Reshaping a minibinder against Csx3

We started from a minibinder of 63 residues, modelled with its opening loop and first helix lying against the CRISPR-associated protein Csx3 from Bacteroidota.

The target sequence was: MHFELKEDEKWVVIHFEGEGIILPEELRTISPPDLVKLKLSHKGVVLSGRGPVWLYSFLTHFYHPAAFIATFDTHLNKAVVTSSHVSGFSEGDILEL

The starting binder was: QSYPIYVMGNPNPEERLRLSIILARKLRKLGKHSQEEIFEMARESLALSPEDYRELRRVILAE

Structure prediction before any mutation:
Amino acid sequence: MHFELKEDEKWVVIHFEGEGIILPEELRTISPPDLVKLKLSHKGVVLSGRGPVWLYSFLTHFYHPAAFIATFDTHLNKAVVTSSHVSGFSEGDILEL
Amino acid sequence: QSYPIYVMGNPNPEERLRLSIILARKLRKLGKHSQEEIFEMARESLALSPEDYRELRRVILAE
């Protein structure tokens, strides 16, 4: 599992790639980017990548302290906010990447 | 298989063989399955032909 980051003004896009196959046990060994170490903890997180629902659930919980959580929808080619701790972003909001 | 395995996209037969080798290596690293169990899990998960199953076994056994 590899992670790539793209920083924007109010969010960071966290893109993940799982080598074509992802096992549930890998949740114990993946190391998602630490927003505190990267000084990005004040920003929202946009999750992007091909993966199972349980990987998205894991990452959403992992990043719950972020300003907001959004997921990238490949059909829309945009991100959708799924939860937020900050004014200006609400569930269902659409983000242009 | 007893574990849900996520396979990205819709792999063609050549990709299924490559992915089966990756899967077998991941399962071996876990240390929870016998080598024969690993071969069966990889064959079933990637729907390998008998020819590709033999190639999977050849590659993994050579390691």
């Amino acid at each position: 599992m590899h992670f790539e980051l793209k920083e924007d003004e109010k969010w960071v896009v966290i893109h993940f790639e799982g080598e074509g196959i992802i096992l549930p046990e890998e949740l114990r060994t993946i190391s998602p980017p630490d927003l505190v170490k990267l000084k990005l903890s004040h920003k929202g997180v946009v999750l992007s990548g091909r993966g199972p629902v349980w990987l998205y659930s894991f990452l959403t919980h992992f990043y719950h302290p972020a300003a907001f959580i959004a997921t990238f929808d490949t059909h829309l080619n945009k991100a959708v906010v799924t939860s937020s701790h900050v004014s200006g972003f609400s569930e269902g909001d659409i983000l242009e990447l | 298989q007893s574990y849900p395995i996520y396979v990205m996209g819709n792999p063609n037969p050549e990709e299924r063989l490559r992915l089966s080798i990756i899967l077998a290596r991941k399962l071996r690293k876990l240390g929870k399955h016998s080598q024969e169990e690993i071969f069966e899990m990889a064959r079933e998960s990637l729907a390998l032909s008998p020819e590709d199953y033999r190639e999977l076994r050849r590659v993994i056994l050579a390691e």

In the binder's loop, Tyr6 and Met8 made backbone hydrogen bonds to the target's Ile22 and Gly20. From the binder's helix, Leu19 and Leu23 leaned on the target's Ile21, while Lys26 reached toward its acidic residues. Every structure and binding outcome here came from computation, and none was measured. Each variant was compared with the template, meaning the best design up to that point, and swaps always refer to the binder.

We began with valine 7 to isoleucine, isoleucine 22 to tyrosine and leucine 30 to phenylalanine. The old residues touched the target's Ile21, Glu19 (faintly) and Glu25, respectively. Together the swaps were expected to lower affinity. The variant could not be placed reliably on the target; perhaps the added bulk did not fit, but no single swap could be blamed.

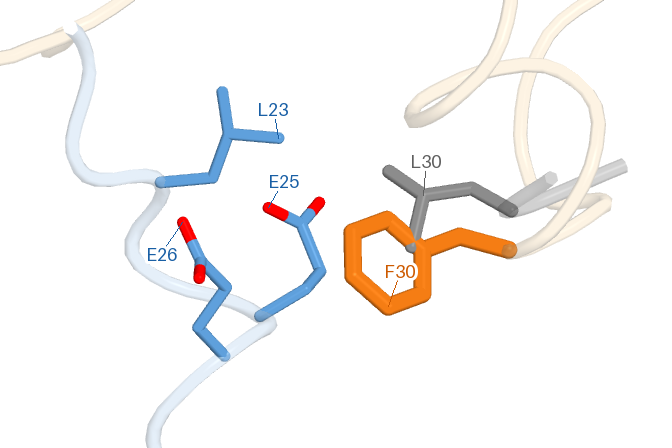
Leucine 30 to phenylalanine near target Leu23, Glu25 and Glu26, with the old side chain gray, the new one orange and target residues blue. Only one of the repeated predictions is pictured each time, with dashes for its possible hydrogen bonds; the text counts only contacts that most of the models share.

Next came lysine 26 to histidine with leucine 30 to isoleucine. Lys26 formed salt bridges with the target's Glu19 and Glu26, and Leu30 rested against its Glu25. Following these swaps, the binder was predicted to bind more weakly, and its position became uncertain. Histidine is shorter and mostly uncharged, so it may have replaced lysine poorly, though the isoleucine could also have contributed.

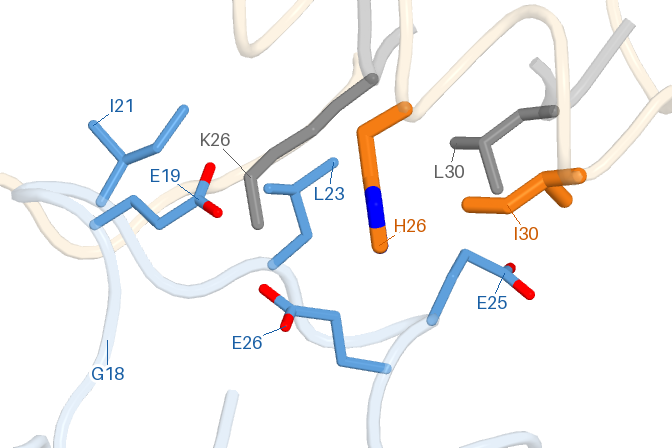
Lysine 26 to histidine and leucine 30 to isoleucine, with target Glu19, Glu25 and Glu26.

Tyrosine 3 to lysine changed a loop residue that only grazed the target's Glu25. The binder bearing it was modelled to stick about as well as the template. The lysine found no lasting partner, so its charge apparently went unused here.

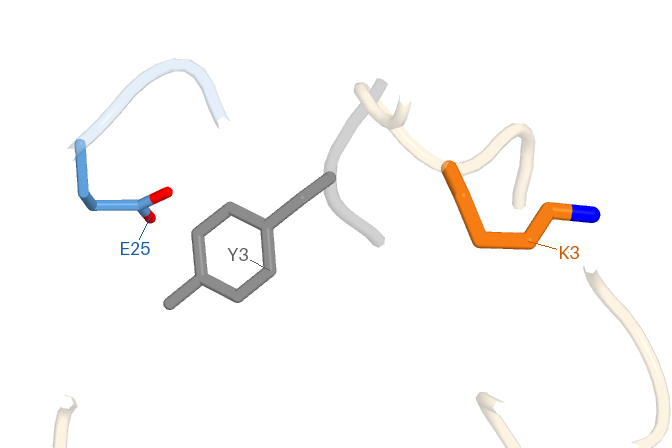
Tyrosine 3 to lysine beside target Glu25.

Methionine 8 to leucine altered the residue that hydrogen-bonded to the target's Gly20 and lay against Gly20 and Arg50. This swap was predicted to be neutral for binding. Leucine kept those contacts, which made sense for a similarly sized side chain and a bond made through the backbone.

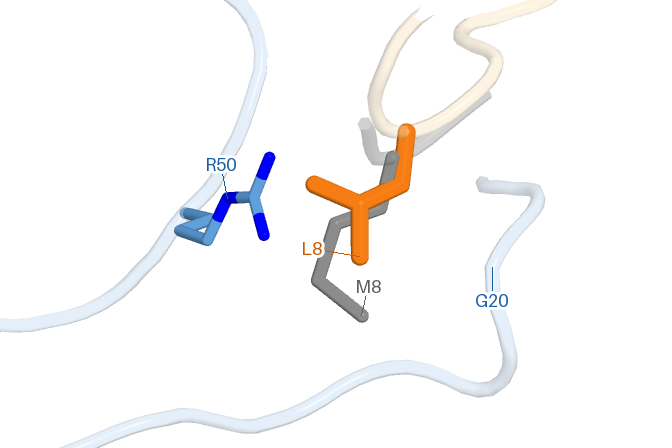
Methionine 8 to leucine, with target Gly20 and Arg50.

Proline 4 to tyrosine enlarged a residue that just brushed the target's Pro24. Set against the template, this variant was computed to be an equivalent binder. The tyrosine settled against Pro24, and the binder's Lys26 gained contact with the target's Ile21, but the extra touching brought no evident benefit.

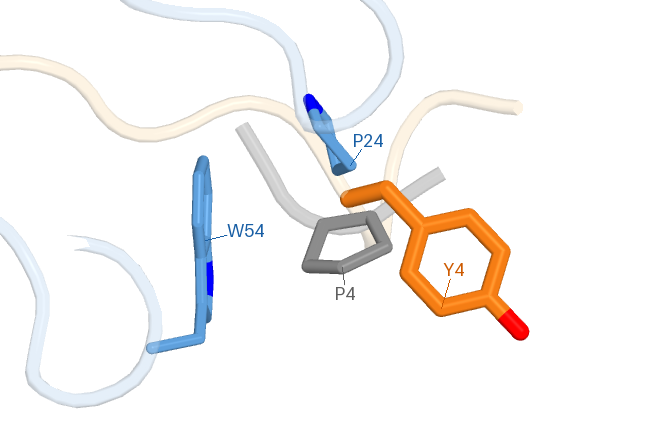
Proline 4 to tyrosine, with target Pro24 and Trp54.

Leucine 23 to isoleucine reshaped a helix residue that sat against the target's Ile21 and Leu23. The predicted grip loosened, and no dependable binding arrangement emerged. Isoleucine is just as greasy but branches closer to the backbone and suits helices less well, suggesting that shape mattered here.

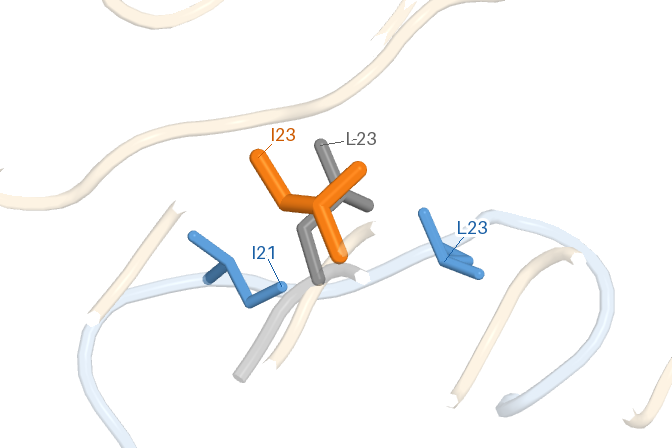
Leucine 23 to isoleucine, with target Ile21 and Leu23.

We then paired leucine 23 to glutamine, at that same hydrophobic patch, with lysine 32 to arginine, where the lysine sat near the target's likewise positive Arg28. The pair was expected to reduce affinity, and the model could not settle on a placement. A polar amide probably suited the patch poorly, while arginine retained the like charge, but their effects were not separated.

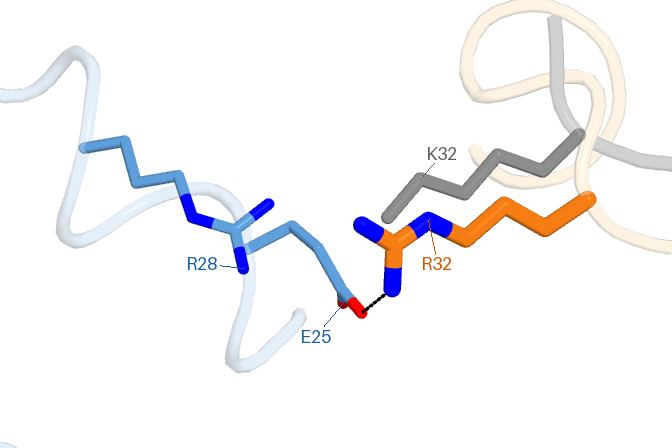
Lysine 32 to arginine, with target Glu25 and Arg28.

Glycine 9 to threonine came with leucine 17 to methionine. Gly9 skimmed the target's Arg50, and Leu17 had no consistent target contact. Afterward, the binder was predicted to bind about as strongly as before. Threonine also only skimmed Arg50 and methionine found no partner, so both positions seemed peripheral.

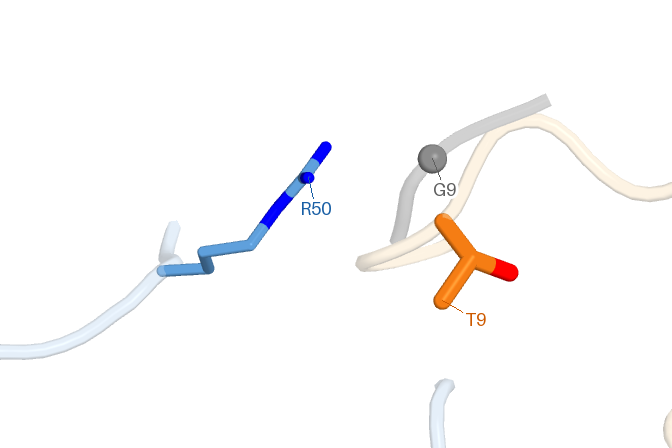
Glycine 9 to threonine beside target Arg50.

Another variant combined isoleucine 5 to serine, leucine 19 to methionine and leucine 23 to phenylalanine. Between them, the old residues covered the target's Gly20, Ile21 and Leu23. This binder was modelled to stick worse than the template, with no trustworthy position on the target. Removing hydrophobic surface in one place while reshaping it in others may have spoiled the fit.

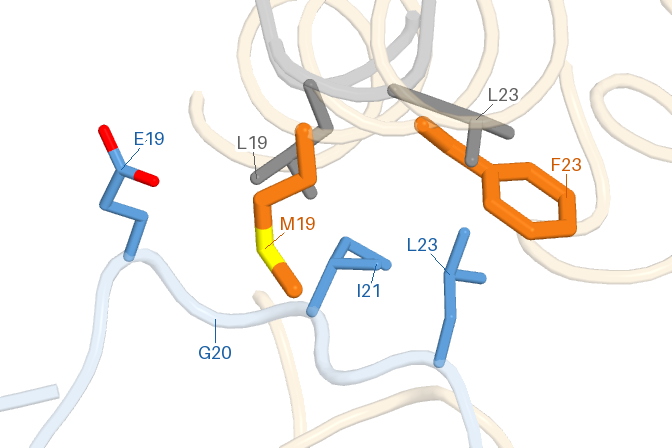
Leucine 19 to methionine and leucine 23 to phenylalanine, with target Gly20, Ile21 and Leu23.

Lysine 32 to leucine removed the positive charge near the target's Arg28. It was predicted to be neutral for binding. Leucine made no steady contact, while the binder's Tyr3 picked up the target's Pro24 and a hydrogen bond to the Glu25 backbone. The like charges had apparently cost little.

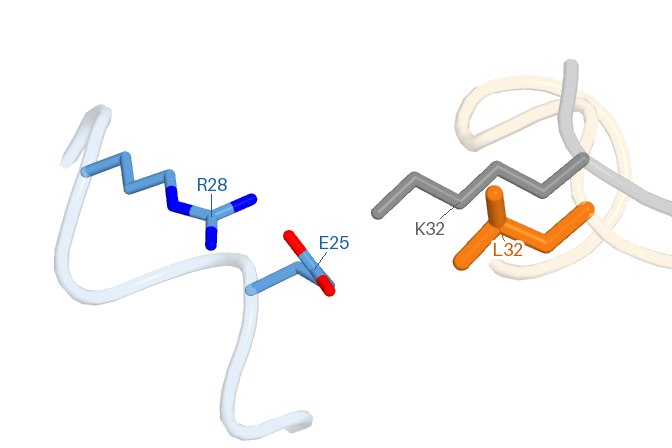
Lysine 32 to leucine, with target Glu25 and Arg28.

Proline 4 to arginine, isoleucine 22 to leucine and lysine 26 to glycine went in together. The proline and isoleucine lightly touched the target's Pro24 and Glu19, whereas the lysine held the salt bridges. This variant was computed to be a far weaker binder and could not be docked convincingly. Glycine eliminates the charge and tends to destabilize helices, making it the likeliest culprit, although it was not tested alone.

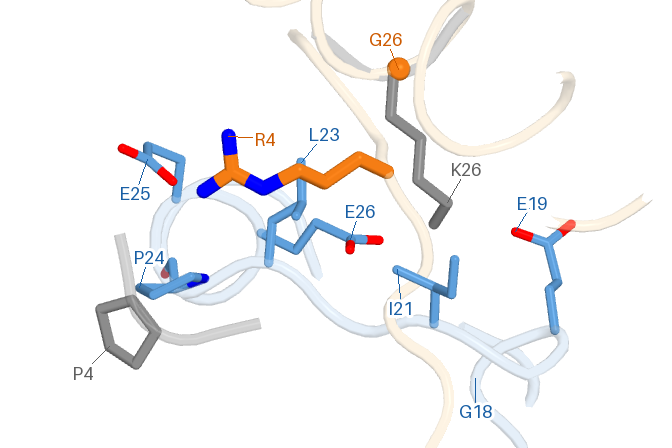
Proline 4 to arginine and lysine 26 to glycine, laid onto the template's pose, with target Glu19, Pro24 and Glu26.

Isoleucine 5 to leucine rearranged a loop side chain lying against the target's Leu23. The predicted grip tightened, and this variant became the template. Leucine touched the same partner, so the contacts did not explain the gain; its branching may simply have fitted better.

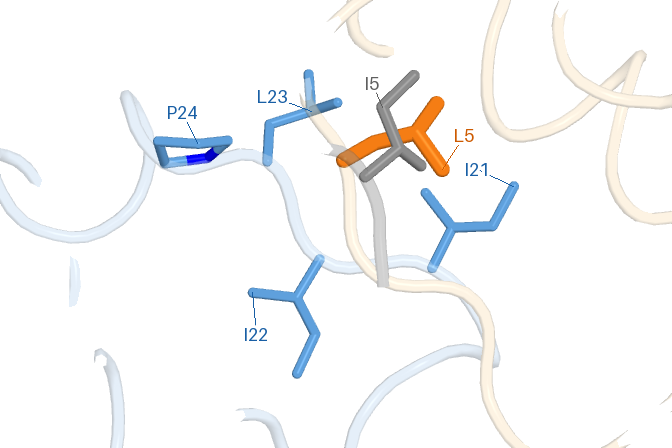
Isoleucine 5 to leucine, with target Ile21, Ile22, Leu23 and Pro24.

Then came methionine 8 to alanine with aspartate 52 to serine. Met8 lay against the target's Gly20 and Arg50, while Asp52, in the third helix, had no regular target contact. The swaps were expected to raise affinity, and both were carried forward. Alanine kept the contacts and backbone bond, and serine stayed clear of the target. The binder's Lys26 gained a hydrogen bond to the target's Gly18 backbone and left its Leu23. A smaller residue 8 may have let the binder reseat, but the credit belonged to the pair.

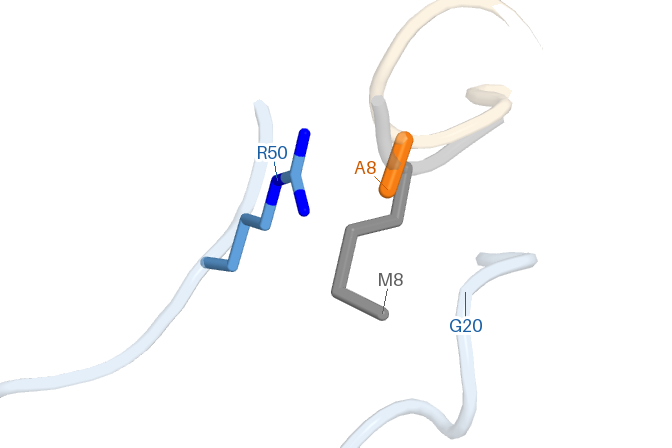
Methionine 8 to alanine, with target Gly20 and Arg50.

Leucine 56 to phenylalanine changed another third-helix residue with no stable target contact. Following it, the binder was predicted to bind about as strongly as before. The ring also stayed off the target, presumably explaining the indifference.

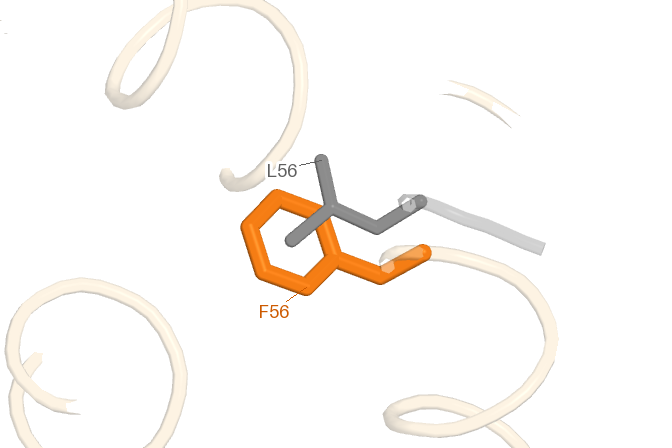
Leucine 56 to phenylalanine, with no target residue close enough to draw.

We next combined leucine 5 to phenylalanine, histidine 33 to phenylalanine and glutamate 44 to methionine. Of the old residues, only Leu5 steadily touched the target, at Leu23. This binder was modelled to stick worse than the template. Phe5 reached both Ile21 and Leu23 of the target, and the other new residues reached nothing. Among several shifts, the binder's Leu23 lost the target's Leu23, so the ring may have crowded it out, though the distant swaps could also have mattered.

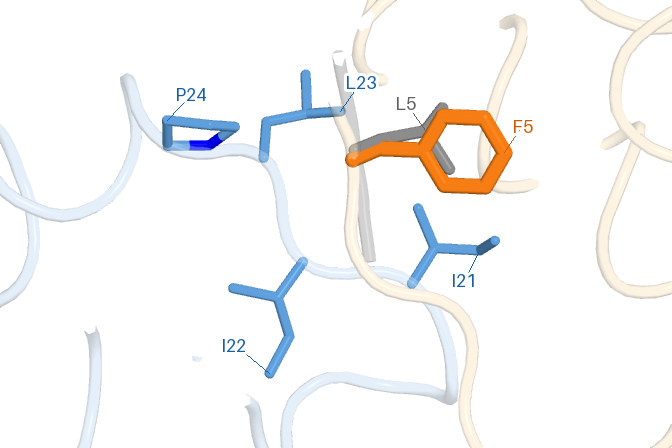
Leucine 5 to phenylalanine, with target Ile21, Ile22, Leu23 and Pro24.

Leucine 61 to glutamate put a charge near the binder's tail, where the leucine had no persistent target contact. It was predicted to be neutral for binding. Glutamate likewise engaged nothing, probably being too remote.

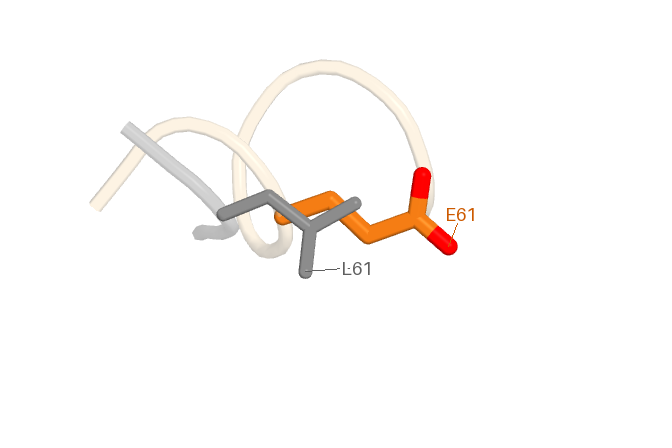
Leucine 61 to glutamate, with no target residue near enough to show.

Tyrosine 3 to lysine, leucine 56 to phenylalanine and leucine 61 to glutamate then returned as a group. In this template, Tyr3 touched the target's Leu23 and hydrogen-bonded to its Glu25, while the leucines stayed off the interface. The variant was computed to be a stronger binder and became the template. Lys3 kept the Leu23 contact and formed a salt bridge with Glu25, and contact with the target's Arg50 passed from the binder's Ala8 to Tyr6. The bridge was a plausible cause, but each swap had been neutral alone, the lysine on an earlier template, so none could claim the gain.

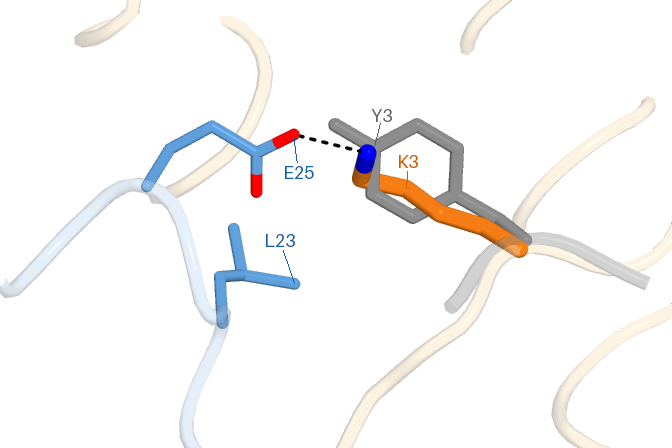
Tyrosine 3 to lysine, with target Leu23 and Glu25.

Lysine 26 to arginine was paired with leucine 30 to lysine. Lys26 now hydrogen-bonded to the target's Gly18 and Ile21 backbones and both rested on and salt-bridged to Glu26, while Leu30 lay against Glu25. The predicted grip loosened greatly. Arginine kept the polar bonds but no longer nestled against Glu26, and Lys30 touched Glu25 without a salt bridge. The binder's Ile22 and Leu27 lost the target's Glu19 and Leu23, although its Leu5 gained Ile21. Positive charge was apparently no substitute for close fit.

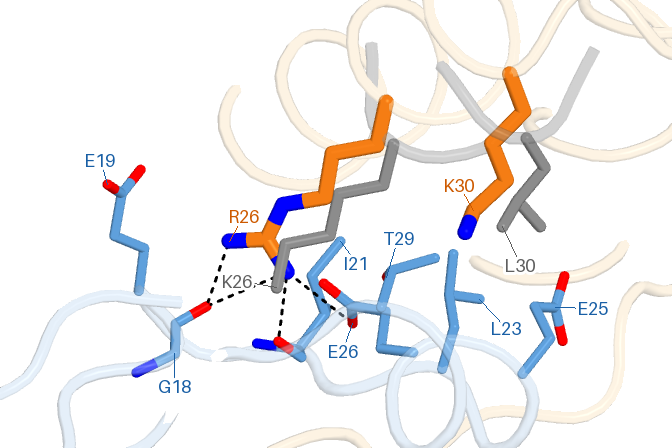
Lysine 26 to arginine and leucine 30 to lysine, with target Gly18, Ile21, Glu25 and Glu26.

Alanine 8 to glycine removed the methyl group from a residue that touched and hydrogen-bonded to the target's Gly20. It was expected to lower affinity. The backbone bond survived but the snug contact with Gly20 vanished, and a new touch between the binder's Lys26 and the target's Ile21 did not compensate. Glycine probably left a gap and made the loop floppier.

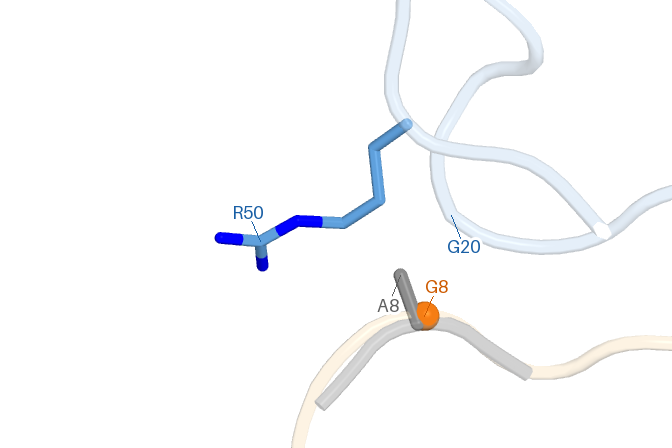
Alanine 8 to glycine, with target Gly20 and Arg50.

The best design overall therefore carried Lys3, Leu5, Ala8, Ser52, Phe56 and Glu61. It was predicted to bind far better than the start, with a confidently modelled interface.

Its sequence was: QSKPLYVAGNPNPEERLRLSIILARKLRKLGKHSQEEIFEMARESLALSPESYREFRRVIEAE

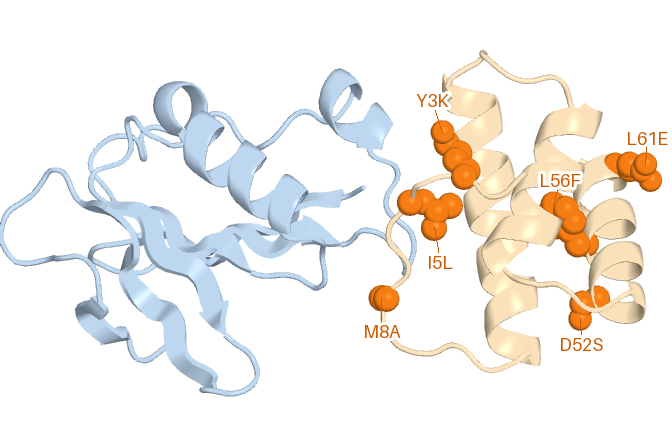
The final complex, with the target pale blue, the binder pale orange and side chains that differ from the start as orange spheres.

So what did this target want? The predictions favored a binder loop whose backbone, at positions 6 and 8, paired with the target's Ile22 and Gly20, with Tyr6 lying across the target's Arg50, Gly51 and Pro52. Binder position 8 did best as alanine, in company with Ser52, and tolerated longer side chains. Around the target's Ile21 and Leu23, the models favored aliphatic residues of the right shape, especially leucine at binder positions 5 and 23, supported by leucines 19 and 27. For the target's acidic Glu26 and Glu25, they favored binder lysines at 26 and, in the later setting, at 3, with leucine kept at 30.

The predictions argued against glycine at binder position 8, against replacing its Leu23 and, less certainly, against an aromatic ring at 5. Every variant that altered the binder's Lys26 or Leu30 also fared worse, though always with other swaps present, so those residues looked safest left alone.